Interviewer: The target is a bacterial twin-arginine translocation pathway signal protein: MAGMCFTSPLAVFASREPMQALTFFHTHTGEQLQINHVPGILSVANQAKINTFLRDFRTGAIHPIDSGLLDIISAVKTRTHNDGIIEVISGYRSAETNQLLQGNSTGVAKKSLHMKGQAIDIRIRNLSTCNLRDVAANLRSGGVGYYAKSDFVHLDTGRSRTW

The starting nanobody, numbered sequentially along its chain, is: QVQLQESGGGLVQPGGSLRLSCAASGFTSNNYDMRWYRQAPGEEREFVAFIFVPLDNTNYADSVKGRFTISRDNGKNTLYLQMNSLKPEDTAVYFCVAWENDYSSSWGQGTQVTVSS

Designer: All structures and binding outcomes here are computed predictions, not measurements.

Interviewer: The first step is F52P/L55F/D102N. Binder Phe52 and Leu55 touch target Leu100, and Phe52 also touches target Arg58. Binder Asp102 salt-bridges target Arg58 and Arg93 and hydrogen-bonds to His28 and Ser90. How does the variant bind?

Designer: Far more weakly than the starting template, by prediction, with no reliable pose. Losing aspartate's charge may matter, but three mutations share the blame.

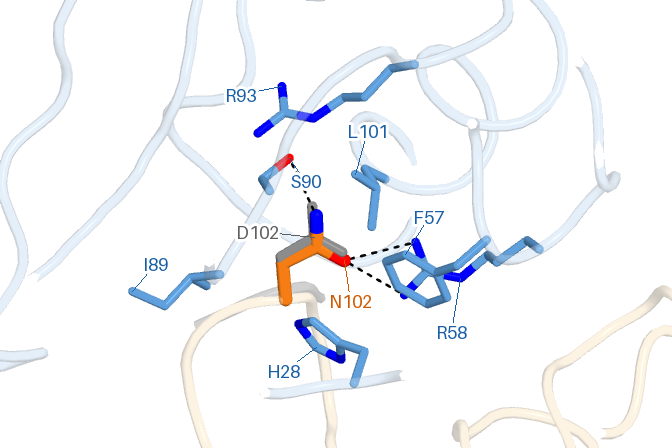
D102N near target Arg58 and Arg93, with the old side chain gray, the new one orange and target residues blue. Dashes in these pictures mark polar contacts in a single prediction; some don't hold up in repeat predictions, and the text doesn't count them.

Interviewer: F52I alone replaces that CDR2 ring against target Arg58 and Leu100. Is binding preserved, improved or reduced?

Designer: Reduced, in the prediction. Ile52 keeps Arg58 but loses Leu100, perhaps because it lacks the reach in this setting.

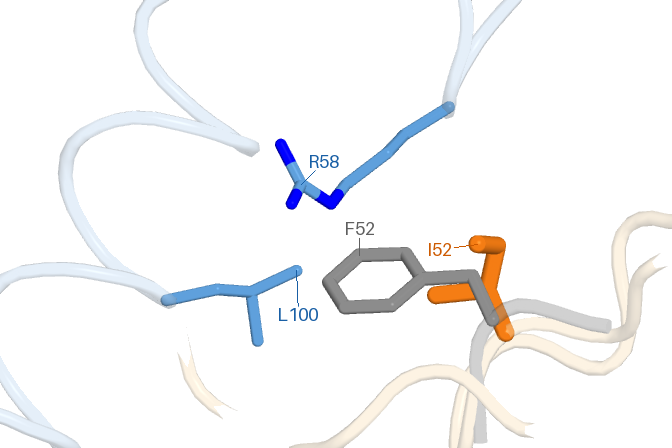
F52I beside target Arg58 and Leu100.

Interviewer: N31M changes a CDR1 residue that hydrogen-bonds to target Leu100 and Asn104. Does binding improve?

Designer: Yes, predicted binding improves, and this becomes the template. Met31 makes no lasting contact, but binder Tyr32 now meets target Leu100, and binder Phe52 and Leu55 reach target Thr59. The benefit may be indirect.

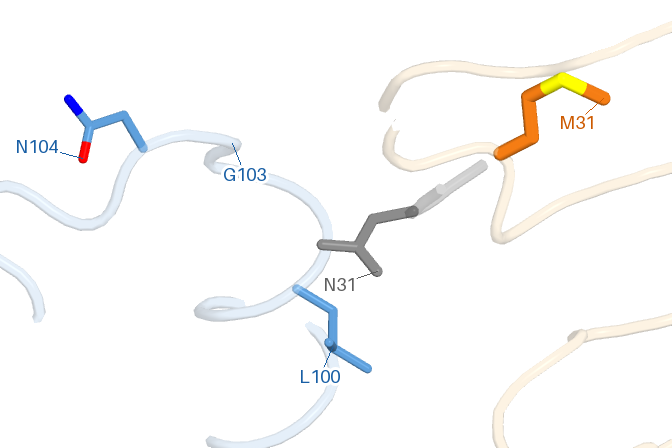
N31M near target Leu100 and Asn104.

Interviewer: F50N replaces a CDR2 ring resting on target Phe57 and Arg58. Describe the binding.

Designer: It is modelled as much weaker. Asn50 finds no stable partner, and although binder Met31 gains target Leu100 and Leu101, the lost aromatic packing apparently goes uncompensated.

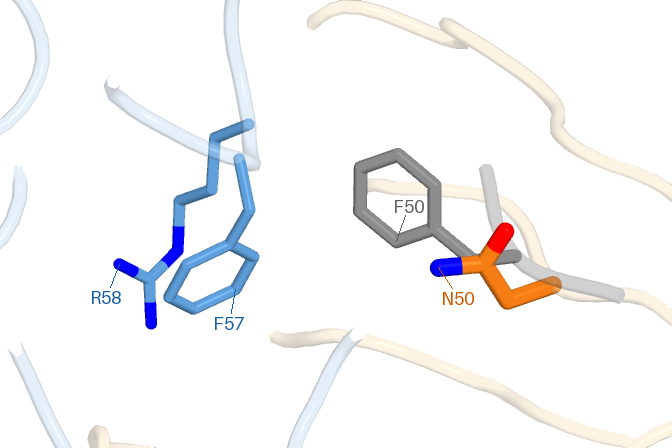
F50N beside target Phe57 and Arg58.

Interviewer: Next is F50N/F52A/N57T. Besides Phe50's contacts, binder Phe52 touches target Arg58, Thr59 and Leu100, and binder Asn57 bonds to Arg58's backbone. Preserved, improved or reduced?

Designer: Improved, by prediction, so all three join the template. Asn50 now hydrogen-bonds to target His28's backbone, Ala52 sits against target Phe57 and Arg58, and Thr57 keeps the backbone bond. Framework Phe47 lies along target His28, Thr29 and Gly30. Shrinking both rings may let the surfaces settle differently. F50N evidently depends on its companions.

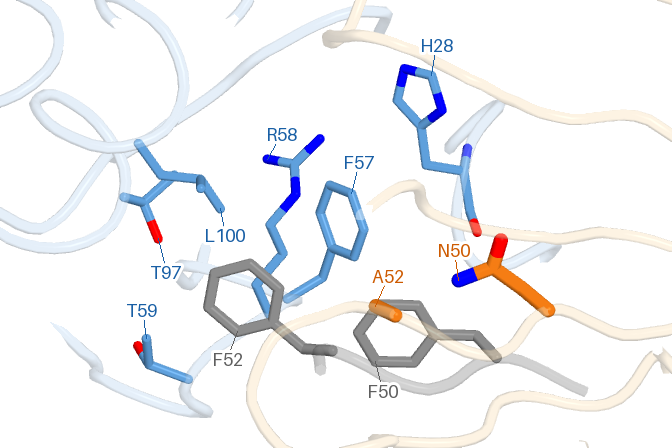
F52A and F50N near target His28, Phe57 and Arg58.

Interviewer: Now R35Y/N50S/Y103K. Binder Arg35 bonds to target Thr27 and His28, and Asn50 to His28. Binder Tyr103 contacts target Ile89 and Phe152 and bonds to Arg93 and Asp121. Is this an improvement?

Designer: No, predicted binding falls sharply. Tyr35 and Ser50 still bond to His28, but Lys103 makes only a backbone bond to target Ser150. Losing tyrosine's ring and hydroxyl is a plausible cause, though not isolated.

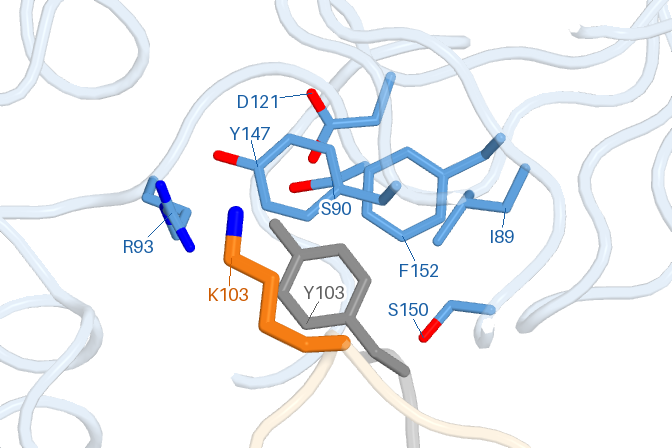
Y103K near target Ile89, Arg93, Asp121 and Phe152.

Interviewer: D102E lengthens the CDR3 acid that contacts target His28, Arg58, Ser90 and Arg93. How does it compare?

Designer: It is expected to bind far more weakly. Both salt bridges and the Ser90 bond survive, but Glu102 loses His28 and touches target Leu101. The extra carbon probably displaces the loop, so charge alone seems insufficient.

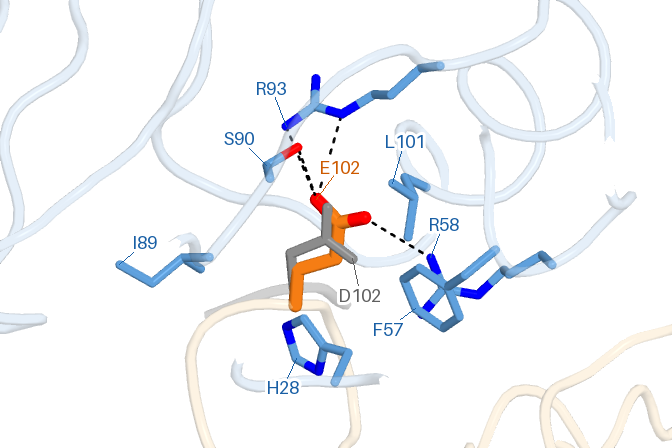
D102E among target His28, Arg58, Ser90 and Arg93.

Interviewer: W99S removes a CDR3 ring lying against target His28. What happens to binding?

Designer: The prediction is a reduction. Ser99 holds no contact, and binder Arg35 and Asp102 also stop packing against His28. The tryptophan may organize that cluster.

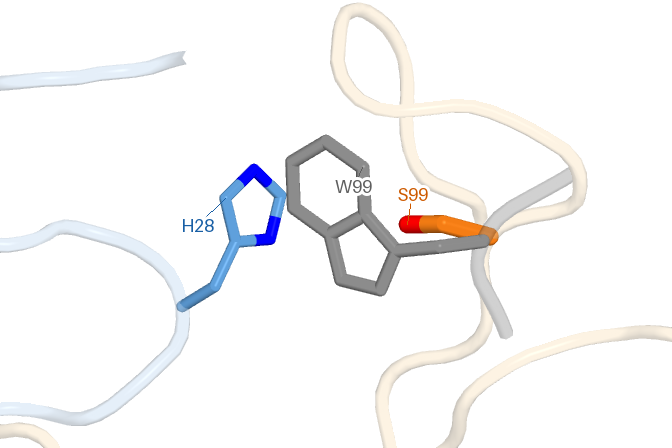
W99S beside target His28.

Interviewer: In D33A/N50L/N59G, binder Asp33 salt-bridges target Arg58, Asn50 bonds to target His28, and Asn59 touches target Thr29. Does binding get better?

Designer: No, it is predicted to be much worse, with no trustworthy placement. The new side chains cannot supply that salt bridge or hydrogen bond, but their effects are inseparable.

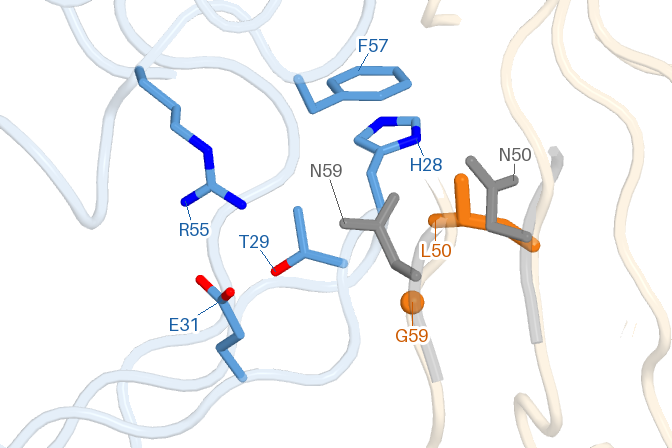
N50L and N59G near target His28, Thr29 and Phe57.

Interviewer: D33E/R35E/W99H changes the binder's Asp33, paired with target Arg58, and Arg35 and Trp99, both against target His28. Describe the result.

Designer: Modelled binding is far weaker, and the pose is uncertain. Reversing a charge while shrinking a ring may disrupt the surroundings of His28.

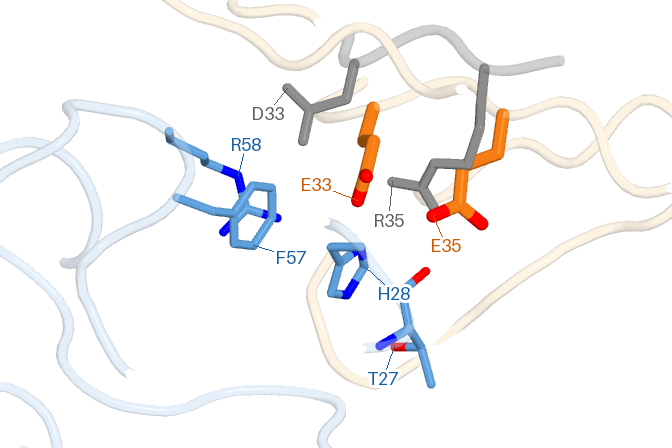
D33E and R35E near target Thr27, His28 and Arg58.

Interviewer: Consider S29N/L55P/D102Y. Binder Ser29 bonds to target Asn104, Leu55 grazes target Arg58 and Thr59, and Asp102 bridges the two target arginines. Preserved, improved or reduced?

Designer: Greatly reduced, by prediction, with no dependable complex. Tyrosine is bulky and neutral for that site, although the other mutations could contribute.

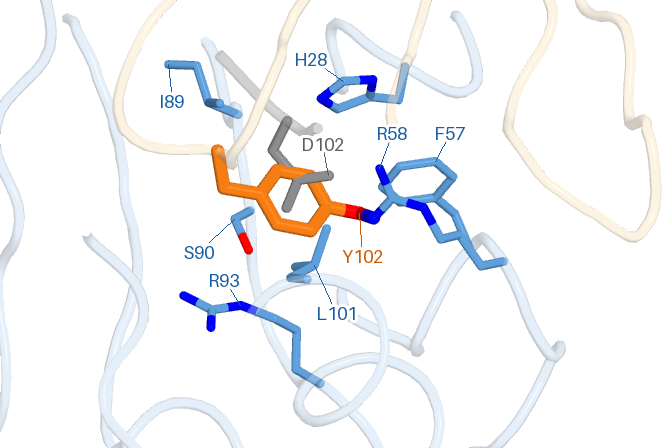
D102Y near target Arg58, Ser90 and Arg93.

Interviewer: D102T changes only that aspartate between target Arg58 and Arg93. Any improvement?

Designer: No, computed binding drops steeply and no convincing pose emerges. Threonine is small and polar but cannot form salt bridges, suggesting that charge matters alongside length.

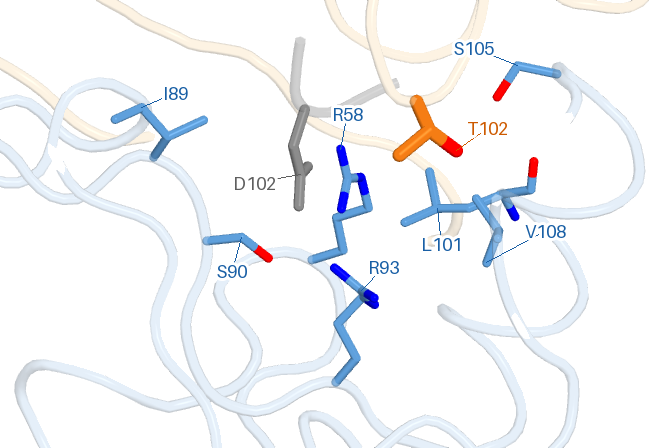
D102T laid onto the earlier design's pose, near target Arg58, Ser90 and Arg93.

Interviewer: L55Q/N59L/D102K alters the binder's light touch on target Arg58 and Thr59, its contact with Thr29, and the same salt bridges. How does it bind?

Designer: Much more weakly, the prediction says, without a credible pose. Lysine would probably repel the target arginines, though it is not tested alone.

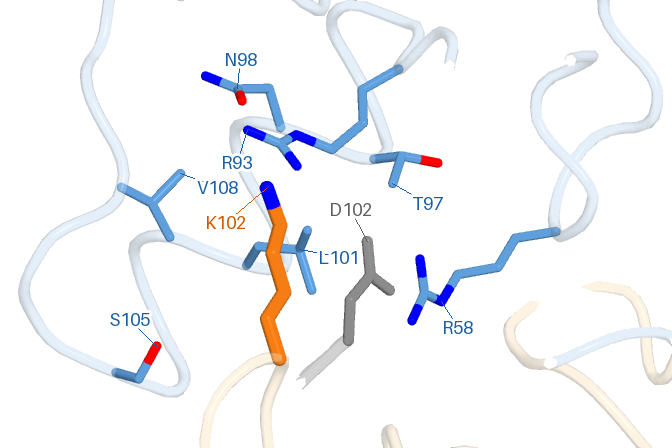
D102K laid onto the earlier design's pose, near target Arg58 and Arg93.

Interviewer: N101K/D102Y/Y103F changes CDR3 residues that bond, respectively, to target Ser105, to Arg58 and Arg93, and to Arg93 and Asp121. Is binding preserved, improved or reduced?

Designer: Heavily reduced in the model, and the placement is unreliable. Removing the acid and the neighboring hydroxyl together probably strips away the loop's polar anchors.

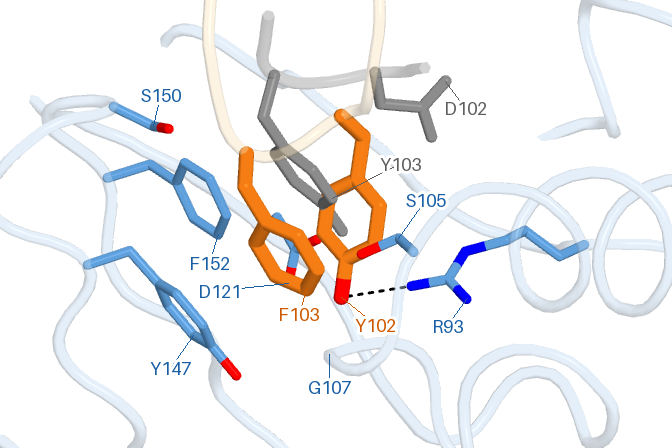
D102Y and Y103F near target Arg93, Asp121 and Phe152.

Interviewer: In N50F/W99D/E100I, binder Asn50 and Trp99 contact target His28, and Glu100's backbone bonds to target Asn104. Does this beat the template?

Designer: No, predicted binding declines greatly. Phe50 meets target His28, Thr29 and Phe57, and Asp99 bonds to His28, but Ile100 only brushes Asn104. Binder Arg35 loses its His28 bond and Ser29 its Asn104 bond. The new contacts seem a poor trade.

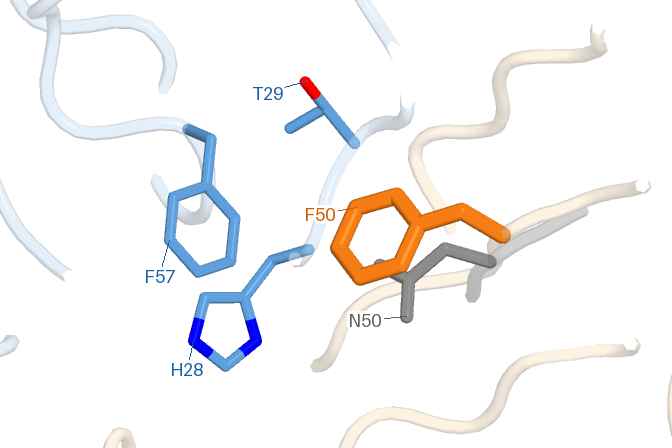
N50F beside target His28, Thr29 and Phe57.

Interviewer: S104D changes a CDR3 residue with no lasting target contact. How does it compare?

Designer: It is predicted to bind about as the template does, and is not kept. Asp104 just grazes target Ser150, probably too peripheral to matter.

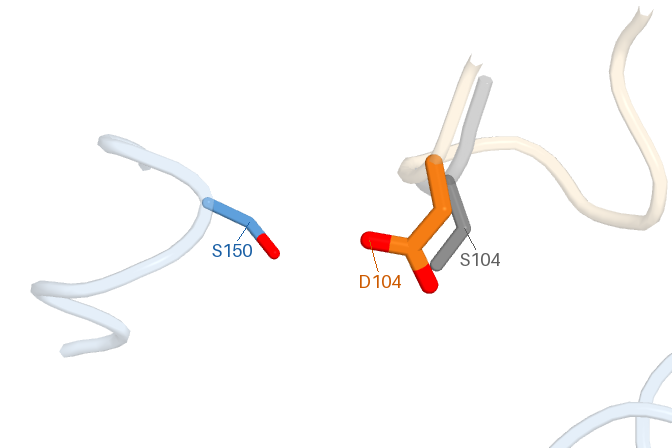
S104D near target Ser150.

Interviewer: In S29F/N30S/D56G, binder Ser29 bonds to target Asn104, while Asn30 and Asp56 have no regular partner. Preserved, improved or reduced?

Designer: Improved, by prediction, and all three are kept. None of the new residues makes steady contact, while binder Tyr103 adds packing against target Ser90. The contacts do not really explain the gain.

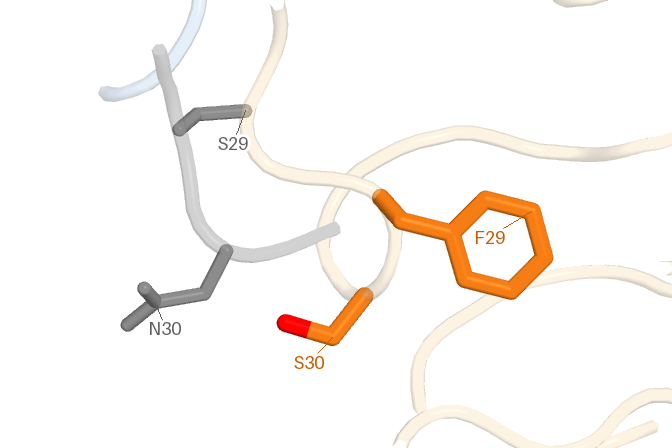
S29F and N30S, with the old binder laid onto the new pose and no target residue close enough to draw.

Interviewer: Which design is best overall?

Designer: That one, carrying S29F/N30S/N31M/F50N/F52A/D56G/N57T and predicted to bind far better than the start: QVQLQESGGGLVQPGGSLRLSCAASGFTFSMYDMRWYRQAPGEEREFVANIAVPLGTTNYADSVKGRFTISRDNGKNTLYLQMNSLKPEDTAVYFCVAWENDYSSSWGQGTQVTVSS

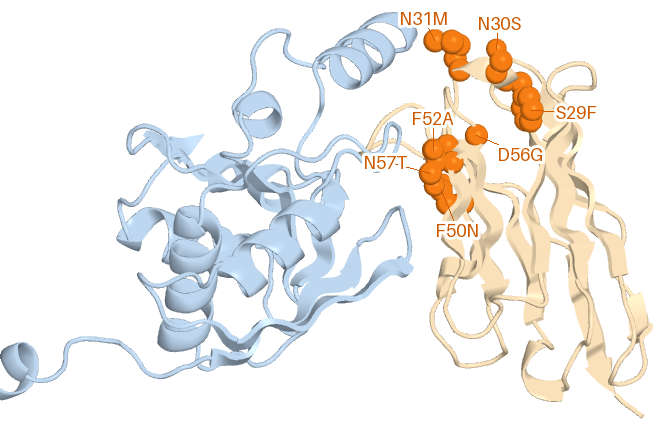
The final complex, with the target pale blue, the binder pale orange and changed side chains as orange spheres.

Interviewer: What does this target want from a binder?

Designer: The predictions favor a short acid at binder position 102, between target Arg58 and Arg93, with binder Asp33 also pairing with Arg58. They favor tryptophan at 99 against target His28, supported by binder Arg35, Phe47 and Asn50. Tyrosine at 103 offers a ring for target Ile89 and Phe152 and a hydroxyl for Arg93 and Asp121, though it is never changed alone. In CDR2, they favor Asn50, Ala52 and Thr57 as a set, facing target His28, Phe57 and Arg58.

Binder positions 29 to 31, 56 and 104 look more tolerant. The predictions argue against lengthening or neutralizing Asp102, shrinking Trp99, or replacing either CDR2 phenylalanine on its own.